Client: The target is a bacterial rhodanese-related sulfurtransferase: MQLIEWMQEWVAKNCNGDWEHNQNFTITTIDNPGWSITVNLVDTDLEEKLFTTIDYDKSETDWYYCRVKNGRFEADGGVRNLVDMIHVFIKWAES

The starting minibinder is: PPGLTLEESRARLTIRLSWAARRYIRRLVWEFGDPEVPITQERIDAREADAVRRVRRYFEDNPDPDFVMRRFLELYRPLLPVALAAIRAARAQ

Predicted starting complex, target first:
């Protein structure tokens, strides 16, 4: 519950008349199976913030890969790793 | 597992290997989606080698490692030219 509220507030604070008109925060399932998160960082406070790529690979079903590239936060993970990836984004955004 | 025929075991394993194939093609798509990264045979081979290494580890307890690797590559390799064509087309935009 707290994760969803945090994401709502982060999206709300970045609405500036321009940013919100793109596909700027996307969570979807992927054909792996698993989840993908994409966040547009351009014109946000995270645009220039350094991120160390994460390649967590415990098993065939417990994994996620997170990076920042080309003005986007991008994460893929296993079916049970959605919350892990959201925590990665939040922890980074608040660091 | 007990109670399954070889055929049933291989069918279940093939599903899991198809998931791995798609996962590692998607990793390759992310690497080459960056136009700063040259698309070279050396990098393509490195991505396959990394995927093979990880799949070997995930299935290390399987009694038929040759089947695991053959089936993985049968599922992975046909996805590769399609992914590369899409990447090259996107770069031309």
């Amino acid at each position: 519950m707290q994760l969803i509220e945090w994401m709502q507030e982060w999206v709300a604070k970045n609405c500036n008349g321009d940013w919100e008109h793109n596909q700027n925060f996307t969570i979807t399932t992927i054909d792996n199976p698993g989840w993908s998160i994409t966040v547009n960082l351009v014109d946000t406070d995270l645009e220039e913030k350094l991120f160390t790529t994460i390649d967590y690979d415990k098993s065939e079903t417990d994994w996620y890969y997170c990076r920042v590239k080309n003005g986007r936060f991008e994460a893929d993970g296993g079916v049970r790793n959605l919350v892990d990836m959201i925590h990665v984004f939040i922890k980074w955004a608040e660091s | 597992p007990p109670g399954l025929t070889l055929e049933e075991s291989r069918a279940r394993l093939t599903i899991r290997l198809s998931w791995a194939a798609r996962r590692y093609i998607r990793r390759l798509v992310w690497e080459f989606g960056d136009p700063e990264v040259p698309i070279t045979q050396e990098r393509i081979d490195a991505r396959e080698a990394d995927a093979v290494r990880r799949v070997r580890r995930y299935f290390e307890d399987n009694p038929d490692p040759d089947f695991v690797m053959r089936r993985f590559l049968e599922l992975y390799r046909p996805l590769l030219p399609v992914a590369l064509a899409a990447i090259r087309a996107a770069r031309a935009q």

Consultant: Every structure and binding effect here is a model's prediction, not an experimental finding.

Client: The first variant is W30R. The binder's W30, in helix 1, rests against target Y65, R67, E74, A75 and D76 and makes a backbone hydrogen bond to R67. Which binds more strongly, the variant or our template, the starting design?

Consultant: The template is predicted to. Arginine keeps the backbone bond and gains salt bridges to target E74 and D76 and a hydrogen bond to S36, but loses the packing on Y65, R67 and A75. Here the charge pairs apparently do not make up for a broad ring.

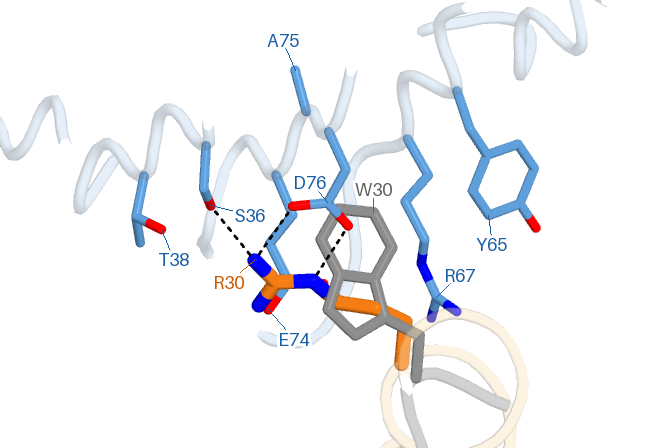
W30R near target Y65, R67, E74 and D76, with the old side chain gray, the new one orange and target residues blue. Here and below, any dashes link polar atoms that lie close in one sampled model; a bond that most other predictions lack is treated as absent in the text.

Client: Next come Y24N, R54K and R57Q. Binder Y24 grazes target D57. In helix 2, R54 forms salt bridges with target D55 and D57, while R57 pairs with D57 and bonds to its backbone. These swaps would impair recognition: true?

Consultant: True, according to the prediction. Binder K54 reaches only D57, while N24 and Q57 make no lasting contact. Weaker pairing with the two aspartates is a plausible cause, though no single swap can be blamed.

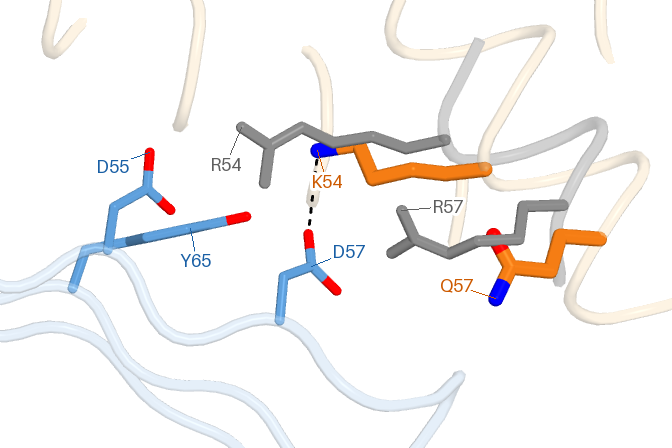
R54K and R57Q near target D55, D57 and Y65.

Client: Any benefit from R27E, R54L and Y58H? Binder R27 pairs with target D55 and lies against Y65, R54 bridges both aspartates, and Y58 hydrogen-bonds to D57 while covering D57, S59 and E60.

Consultant: None; they are a large predicted liability, and the model cannot place the variant reliably. Removing two positive charges and putting a glutamate near target D55 probably turns attraction into repulsion.

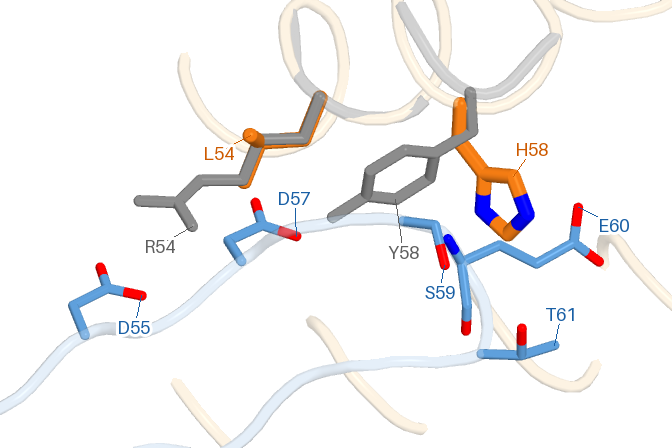
Y58H and R54L laid onto the template's pose, near target D55, D57, S59 and E60.

Client: Should I prioritize R26Y, R54Q and Y58K? Binder R26 touches target I30, hydrogen-bonds to S36 and pairs with D76. R54 and Y58 both hold target D57.

Consultant: No, predicted binding falls sharply, with no dependable binding geometry. Tyrosine and glutamine cannot form the arginines' salt bridges, so two separate acidic sites may be losing their partners at once.

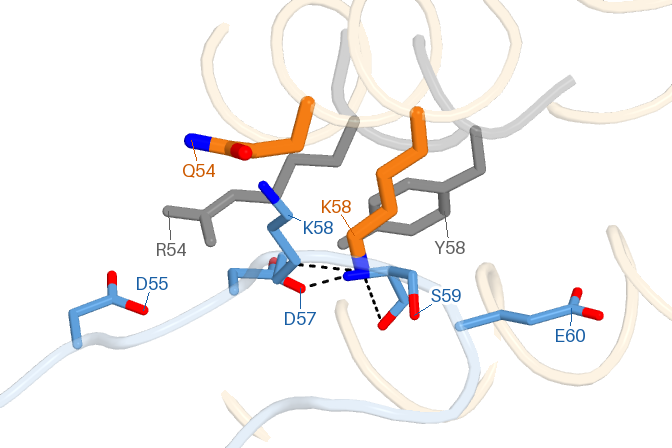
Y58K and R54Q near target D55, D57, S59 and E60.

Client: In which direction do R16Q, R26Q and F59L push binding? Binder R16 forms a salt bridge with target E60, F59 leans on that same glutamate, and R26 pairs with D76.

Consultant: Steeply downward in the prediction, and the docking is too uncertain to read contacts from. Glutamine is polar but neutral, so lost charge pairing is a likely contributor. The smaller side chain at 59 could matter too.

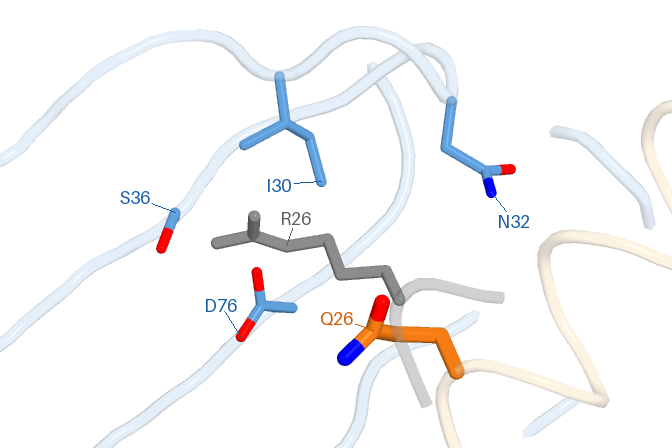
R26Q near target I30, S36 and D76.

Client: With A20L, W30R and D61G, would the binder hold on more firmly? Its A20 in helix 1 and D61 in a loop have no regular target contact, and W30 covers the patch around target Y65.

Consultant: Yes, more firmly by prediction, so this becomes the template. L20 packs against target E60, R30 again pairs with E74 and D76, and G61 stays off the target. Binder R22 and R23 gain hydrogen bonds to the backbone of target D31 and E60, respectively, although R23 loses its salt bridge to D57 and F59 eases off E60.

Since W30R alone is unfavorable, the gain presumably comes from the other swaps. Leucine may fill a gap, and glycine may relax the loop or help by removing a negative charge near an acidic target. Their contributions cannot be separated.

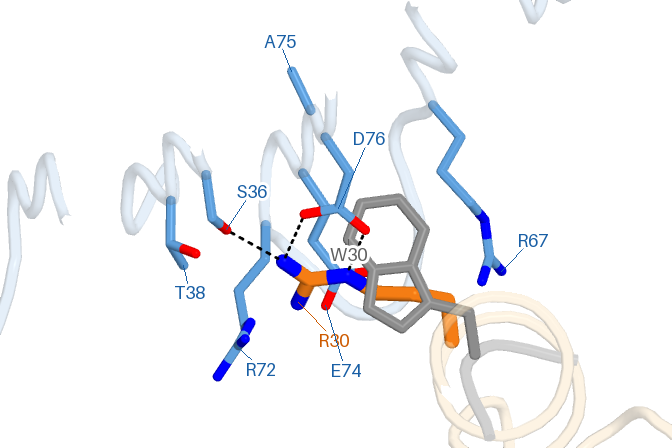
W30R near target S36, R67, E74 and D76.

Client: Now rank R30W against this template, where binder R30 bonds to target S36 and the R67 backbone and pairs with E74 and D76.

Consultant: The variant appears stronger in the model and becomes the template, keeping L20 and G61. Tryptophan again spreads across target Y65, R67, E74, A75 and D76, and binder R23 gains a hydrogen bond to the backbone of target N32. Both single-swap comparisons favor the ring, probably because it buries more surface.

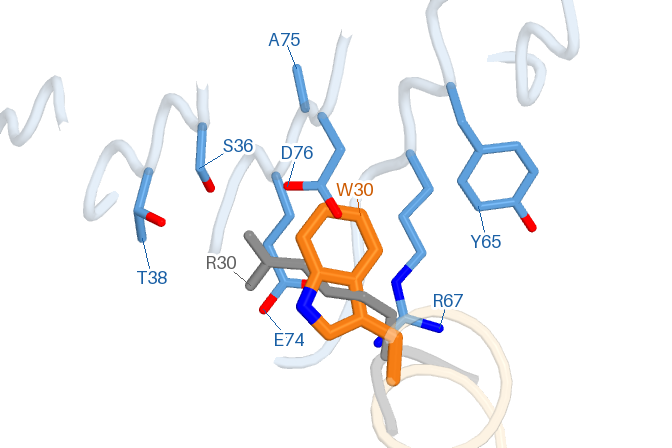
R30W near target Y65, R67, E74, A75 and D76.

Client: Take R12L, W19N and W30R. Binder R12 has no stable contact, W19 sits against target N32 and P33, and W30 occupies its usual patch. Is it true that recognition would suffer?

Consultant: Not true; predicted recognition stays about steady, and we keep the template. L12 remains off the target, N19 still touches N32 and P33, and R30 makes its familiar salt bridges. Binder D34 loses target K69, and R23 loses its bond to N32. The other swaps may offset the cost of W30R, but the contacts do not show how.

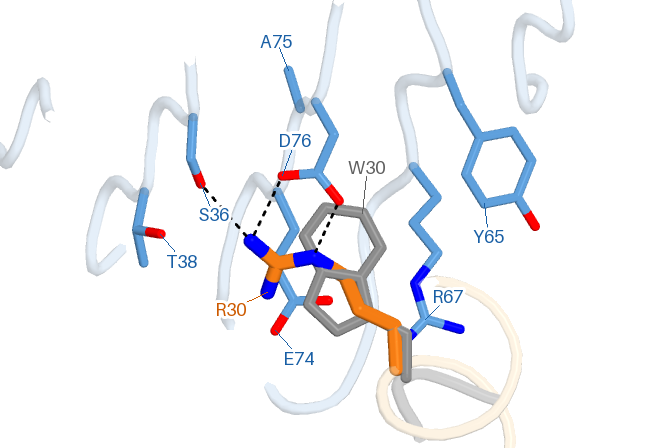
W30R near target S36, Y65, E74 and D76.

Client: Any benefit from R16H, R23Y and F59W? Binder R16 pairs with target E60, which F59 now only brushes. R23 bonds to the backbone of target N32 and E60 and lies against N32 and W63.

Consultant: No, the model predicts a severe loss and finds no convincing placement. Histidine is shorter than arginine and mostly neutral, while tyrosine is unlikely to bridge two backbone sites. The bulkier rings may also crowd the region.

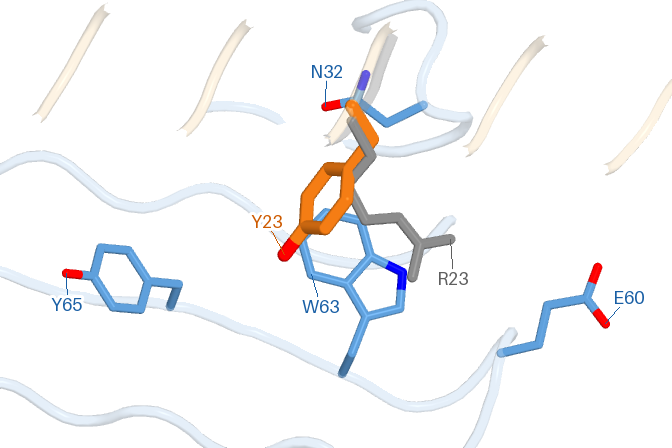
R23Y laid onto the template's pose, near target N32, E60 and W63.

Client: Should R16E, R27H and D34T be a priority? Those binder residues currently form salt bridges with target E60, D55 and K69, respectively.

Consultant: No, expected binding drops a long way, and the binder's position is unresolved. All three charge pairs are probably lost, and binder E16 would face a like charge in target E60.

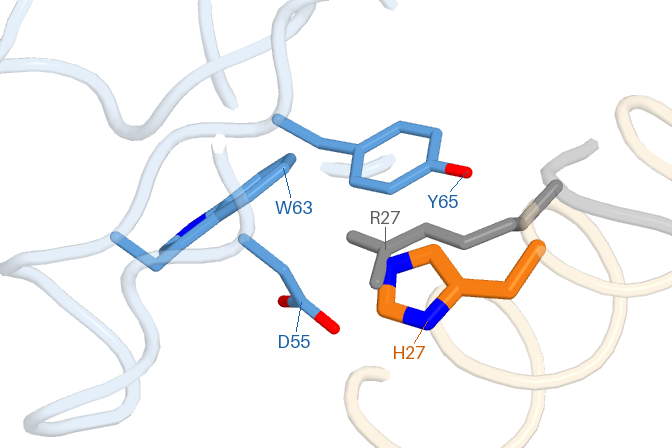
R27H near target D55, W63 and Y65.

Client: Which way does R23K alone push binding? That arginine links the backbone of target N32 and E60 and touches W63.

Consultant: Downward, in the prediction. Lysine keeps the charge and the packing on N32 and W63 but loses both hydrogen bonds. This suggests the site needs arginine's forked tip, which can donate bonds in several directions.

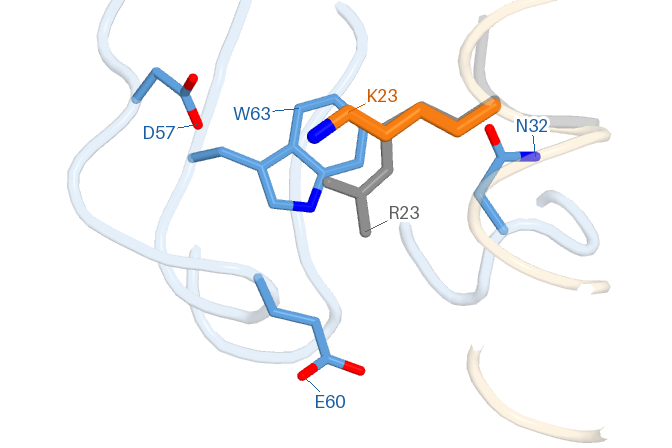
R23K near target N32, E60 and W63.

Client: Would the binder grip more firmly with E60A? I mean its own E60, a loop residue with no persistent target contact.

Consultant: No, about as firmly as before, the model says. Alanine makes no contact either, so removing a negative charge does not automatically help. The template stays.

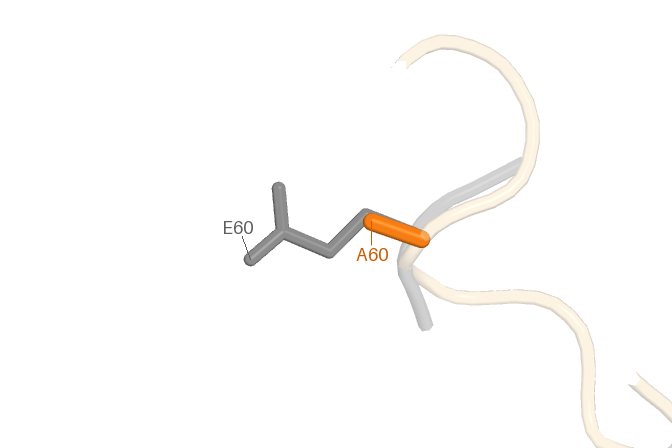
The binder's E60A, with no target residue close enough to draw.

Client: Rank Y24V, R27A and D34E against the template. Binder Y24 skims target D57, R27 holds D55 and Y65, and D34 pairs with K69.

Consultant: The template is predicted to bind far more strongly. The longer E34 pairs with target R67, touches K69 and bonds to N70, but V24 and A27 make no lasting contact. Binder R54 also loses D55, leaving that aspartate without either arginine, which may outweigh the new loop contacts.

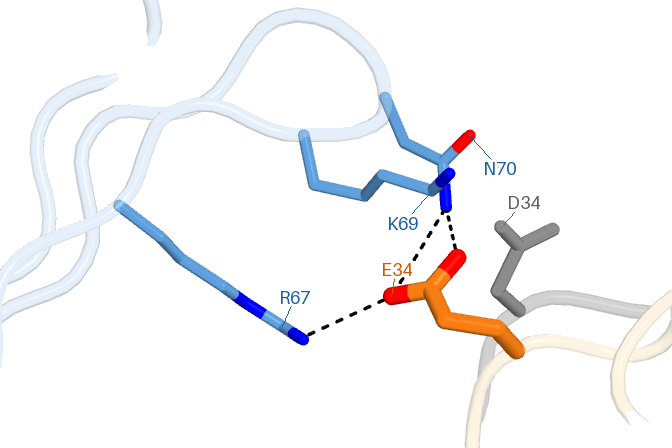
D34E near target R67, K69 and N70.

Client: R16H, R27M and F59V replace the binder's two contacts with target E60 at 16 and 59, and its contact with D55 and Y65 at 27. They would impair recognition: true?

Consultant: True, and the predicted impairment is large. H16 makes a hydrogen bond to E60 in place of the salt bridge, M27 hardly reaches D55, and V59 loses touch. Methionine offers length without charge, which probably suits an aspartate poorly, but this variant cannot apportion the loss.

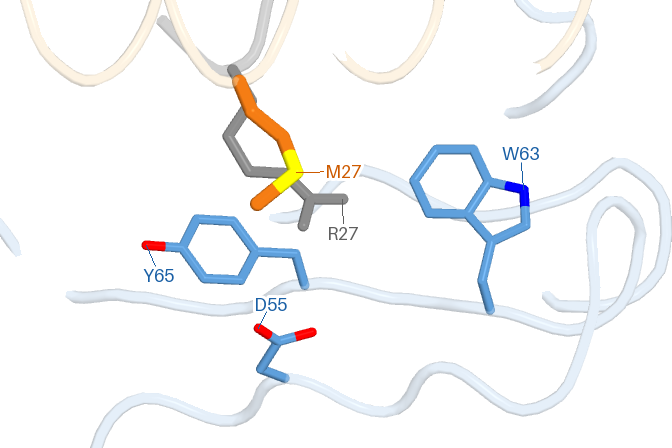
R27M near target D55, W63 and Y65.

Client: Any benefit from R54Q by itself, replacing the arginine that bridges target D55 and D57?

Consultant: None; it is a major predicted liability. Glutamine only grazes D57, and binder R23 loses its bond to target N32. This isolates position 54 as important, most likely because one long, charged side chain serves two aspartates.

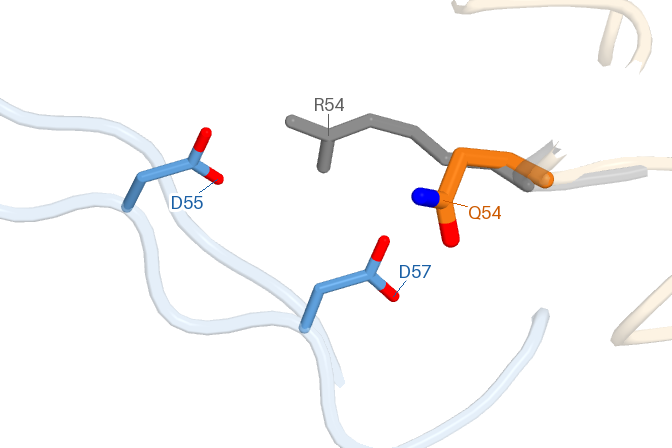
R54Q near target D55 and D57.

Client: Should I prioritize F59V alone? Binder F59, in helix 2, has just a glancing contact with target E60.

Consultant: No, computed binding falls a great deal. Valine makes no regular contact, and binder R23 again loses its bond to N32, but such small changes do not explain the drop. The phenylalanine may support the binder's own shape.

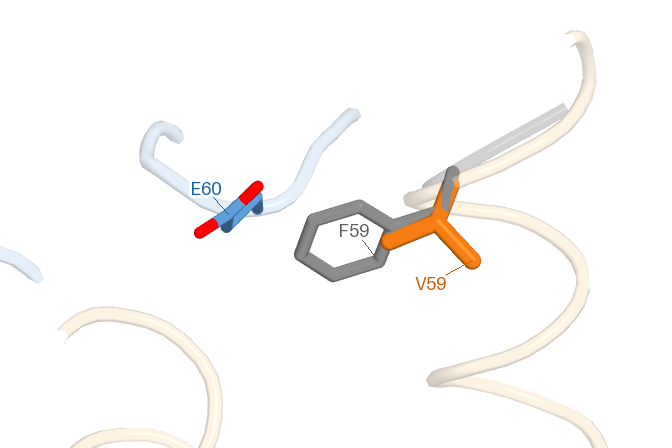
F59V near target E60.

Client: In which direction does W30F move binding, given how binder W30 spans target Y65, R67 and E74 through D76?

Consultant: Nowhere; predicted binding stays put, and so does the template. Phenylalanine gives up E74 and A75 but keeps Y65, R67, D76 and the backbone bond. A smaller aromatic ring seems to cover the part that matters.

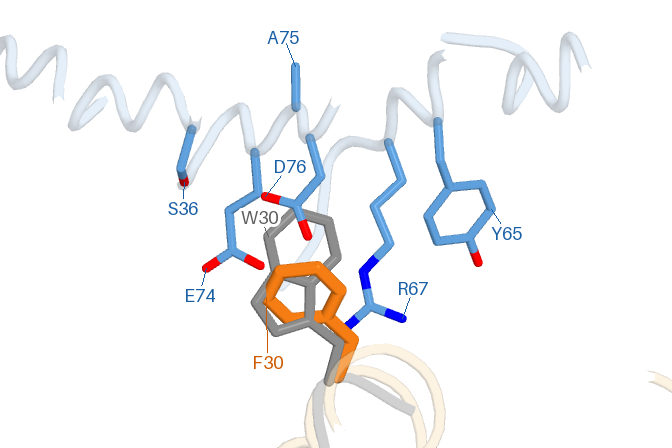
W30F near target Y65, R67 and D76.

Client: Would E31D, R57H and Y58R give a firmer hold? Binder E31 brushes target R67. R57 pairs with target D57 and bonds to the backbone of D57 and K58, while Y58 lies along D57, S59 and E60.

Consultant: No, a much weaker one is predicted. Binder D31 gains a salt bridge to target R67, and R58 pairs with D57, bonds to the K58 backbone and touches S59 and E60. However, H57 loses contact, and binder W19, R22 and R23 shift around target D31 and N32. Moving the arginine along by one position may disturb the overall fit.

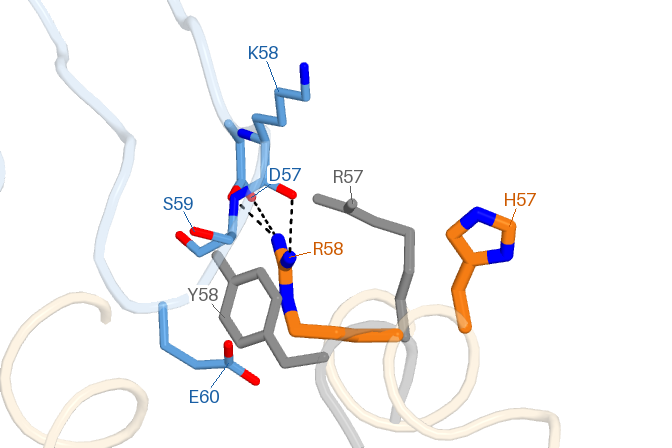
Y58R and R57H near target D57, K58, S59 and E60.

Client: How do R22E, R54S and F59Y rank against the template? Binder R22 pairs with target D31 and bonds to its backbone, R54 bridges D55 and D57, and F59 brushes E60.

Consultant: The template is far stronger by prediction, and the variant has no trustworthy docked structure. Losing R54 could be enough, and binder E22 would probably repel target D31 as well.

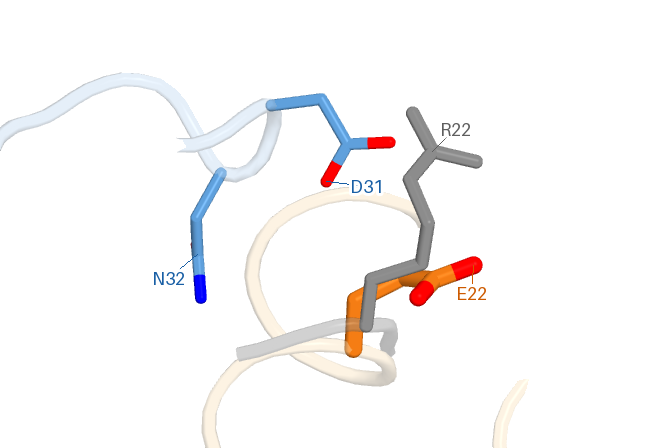
R22E near target D31 and N32.

Client: Which design is best overall?

Consultant: The template carrying A20L and D61G, with W30 restored. It has a confidently modelled interface and is predicted to bind far better than the start: PPGLTLEESRARLTIRLSWLARRYIRRLVWEFGDPEVPITQERIDAREADAVRRVRRYFEGNPDPDFVMRRFLELYRPLLPVALAAIRAARAQ

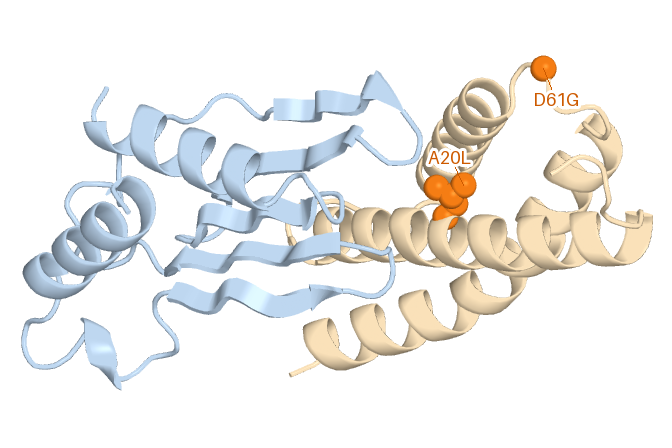
The final complex, with the target pale blue, the binder pale orange and side chains that differ from the start as orange spheres.

Client: What does this target want from a binder?

Consultant: The predictions favor arginines facing its acidic surface. The clearest cases are binder R54, spanning target D55 and D57, and R23, whose backbone bonds lysine does not reproduce. They also favor keeping R16 for target E60, R22 for D31, R26 for D76, R27 for D55, and R57 and Y58 for D57, although those positions change only alongside others.

Binder position 30 prefers an aromatic ring, tryptophan or phenylalanine, against target Y65 and R67. The models also favor keeping F59 despite its slight contact, and L20 together with G61, while the binder's own E60 tolerates alanine. They argue against neutralizing or reversing the interface arginines, shrinking F59 to valine, or assuming that a new salt bridge repays lost packing.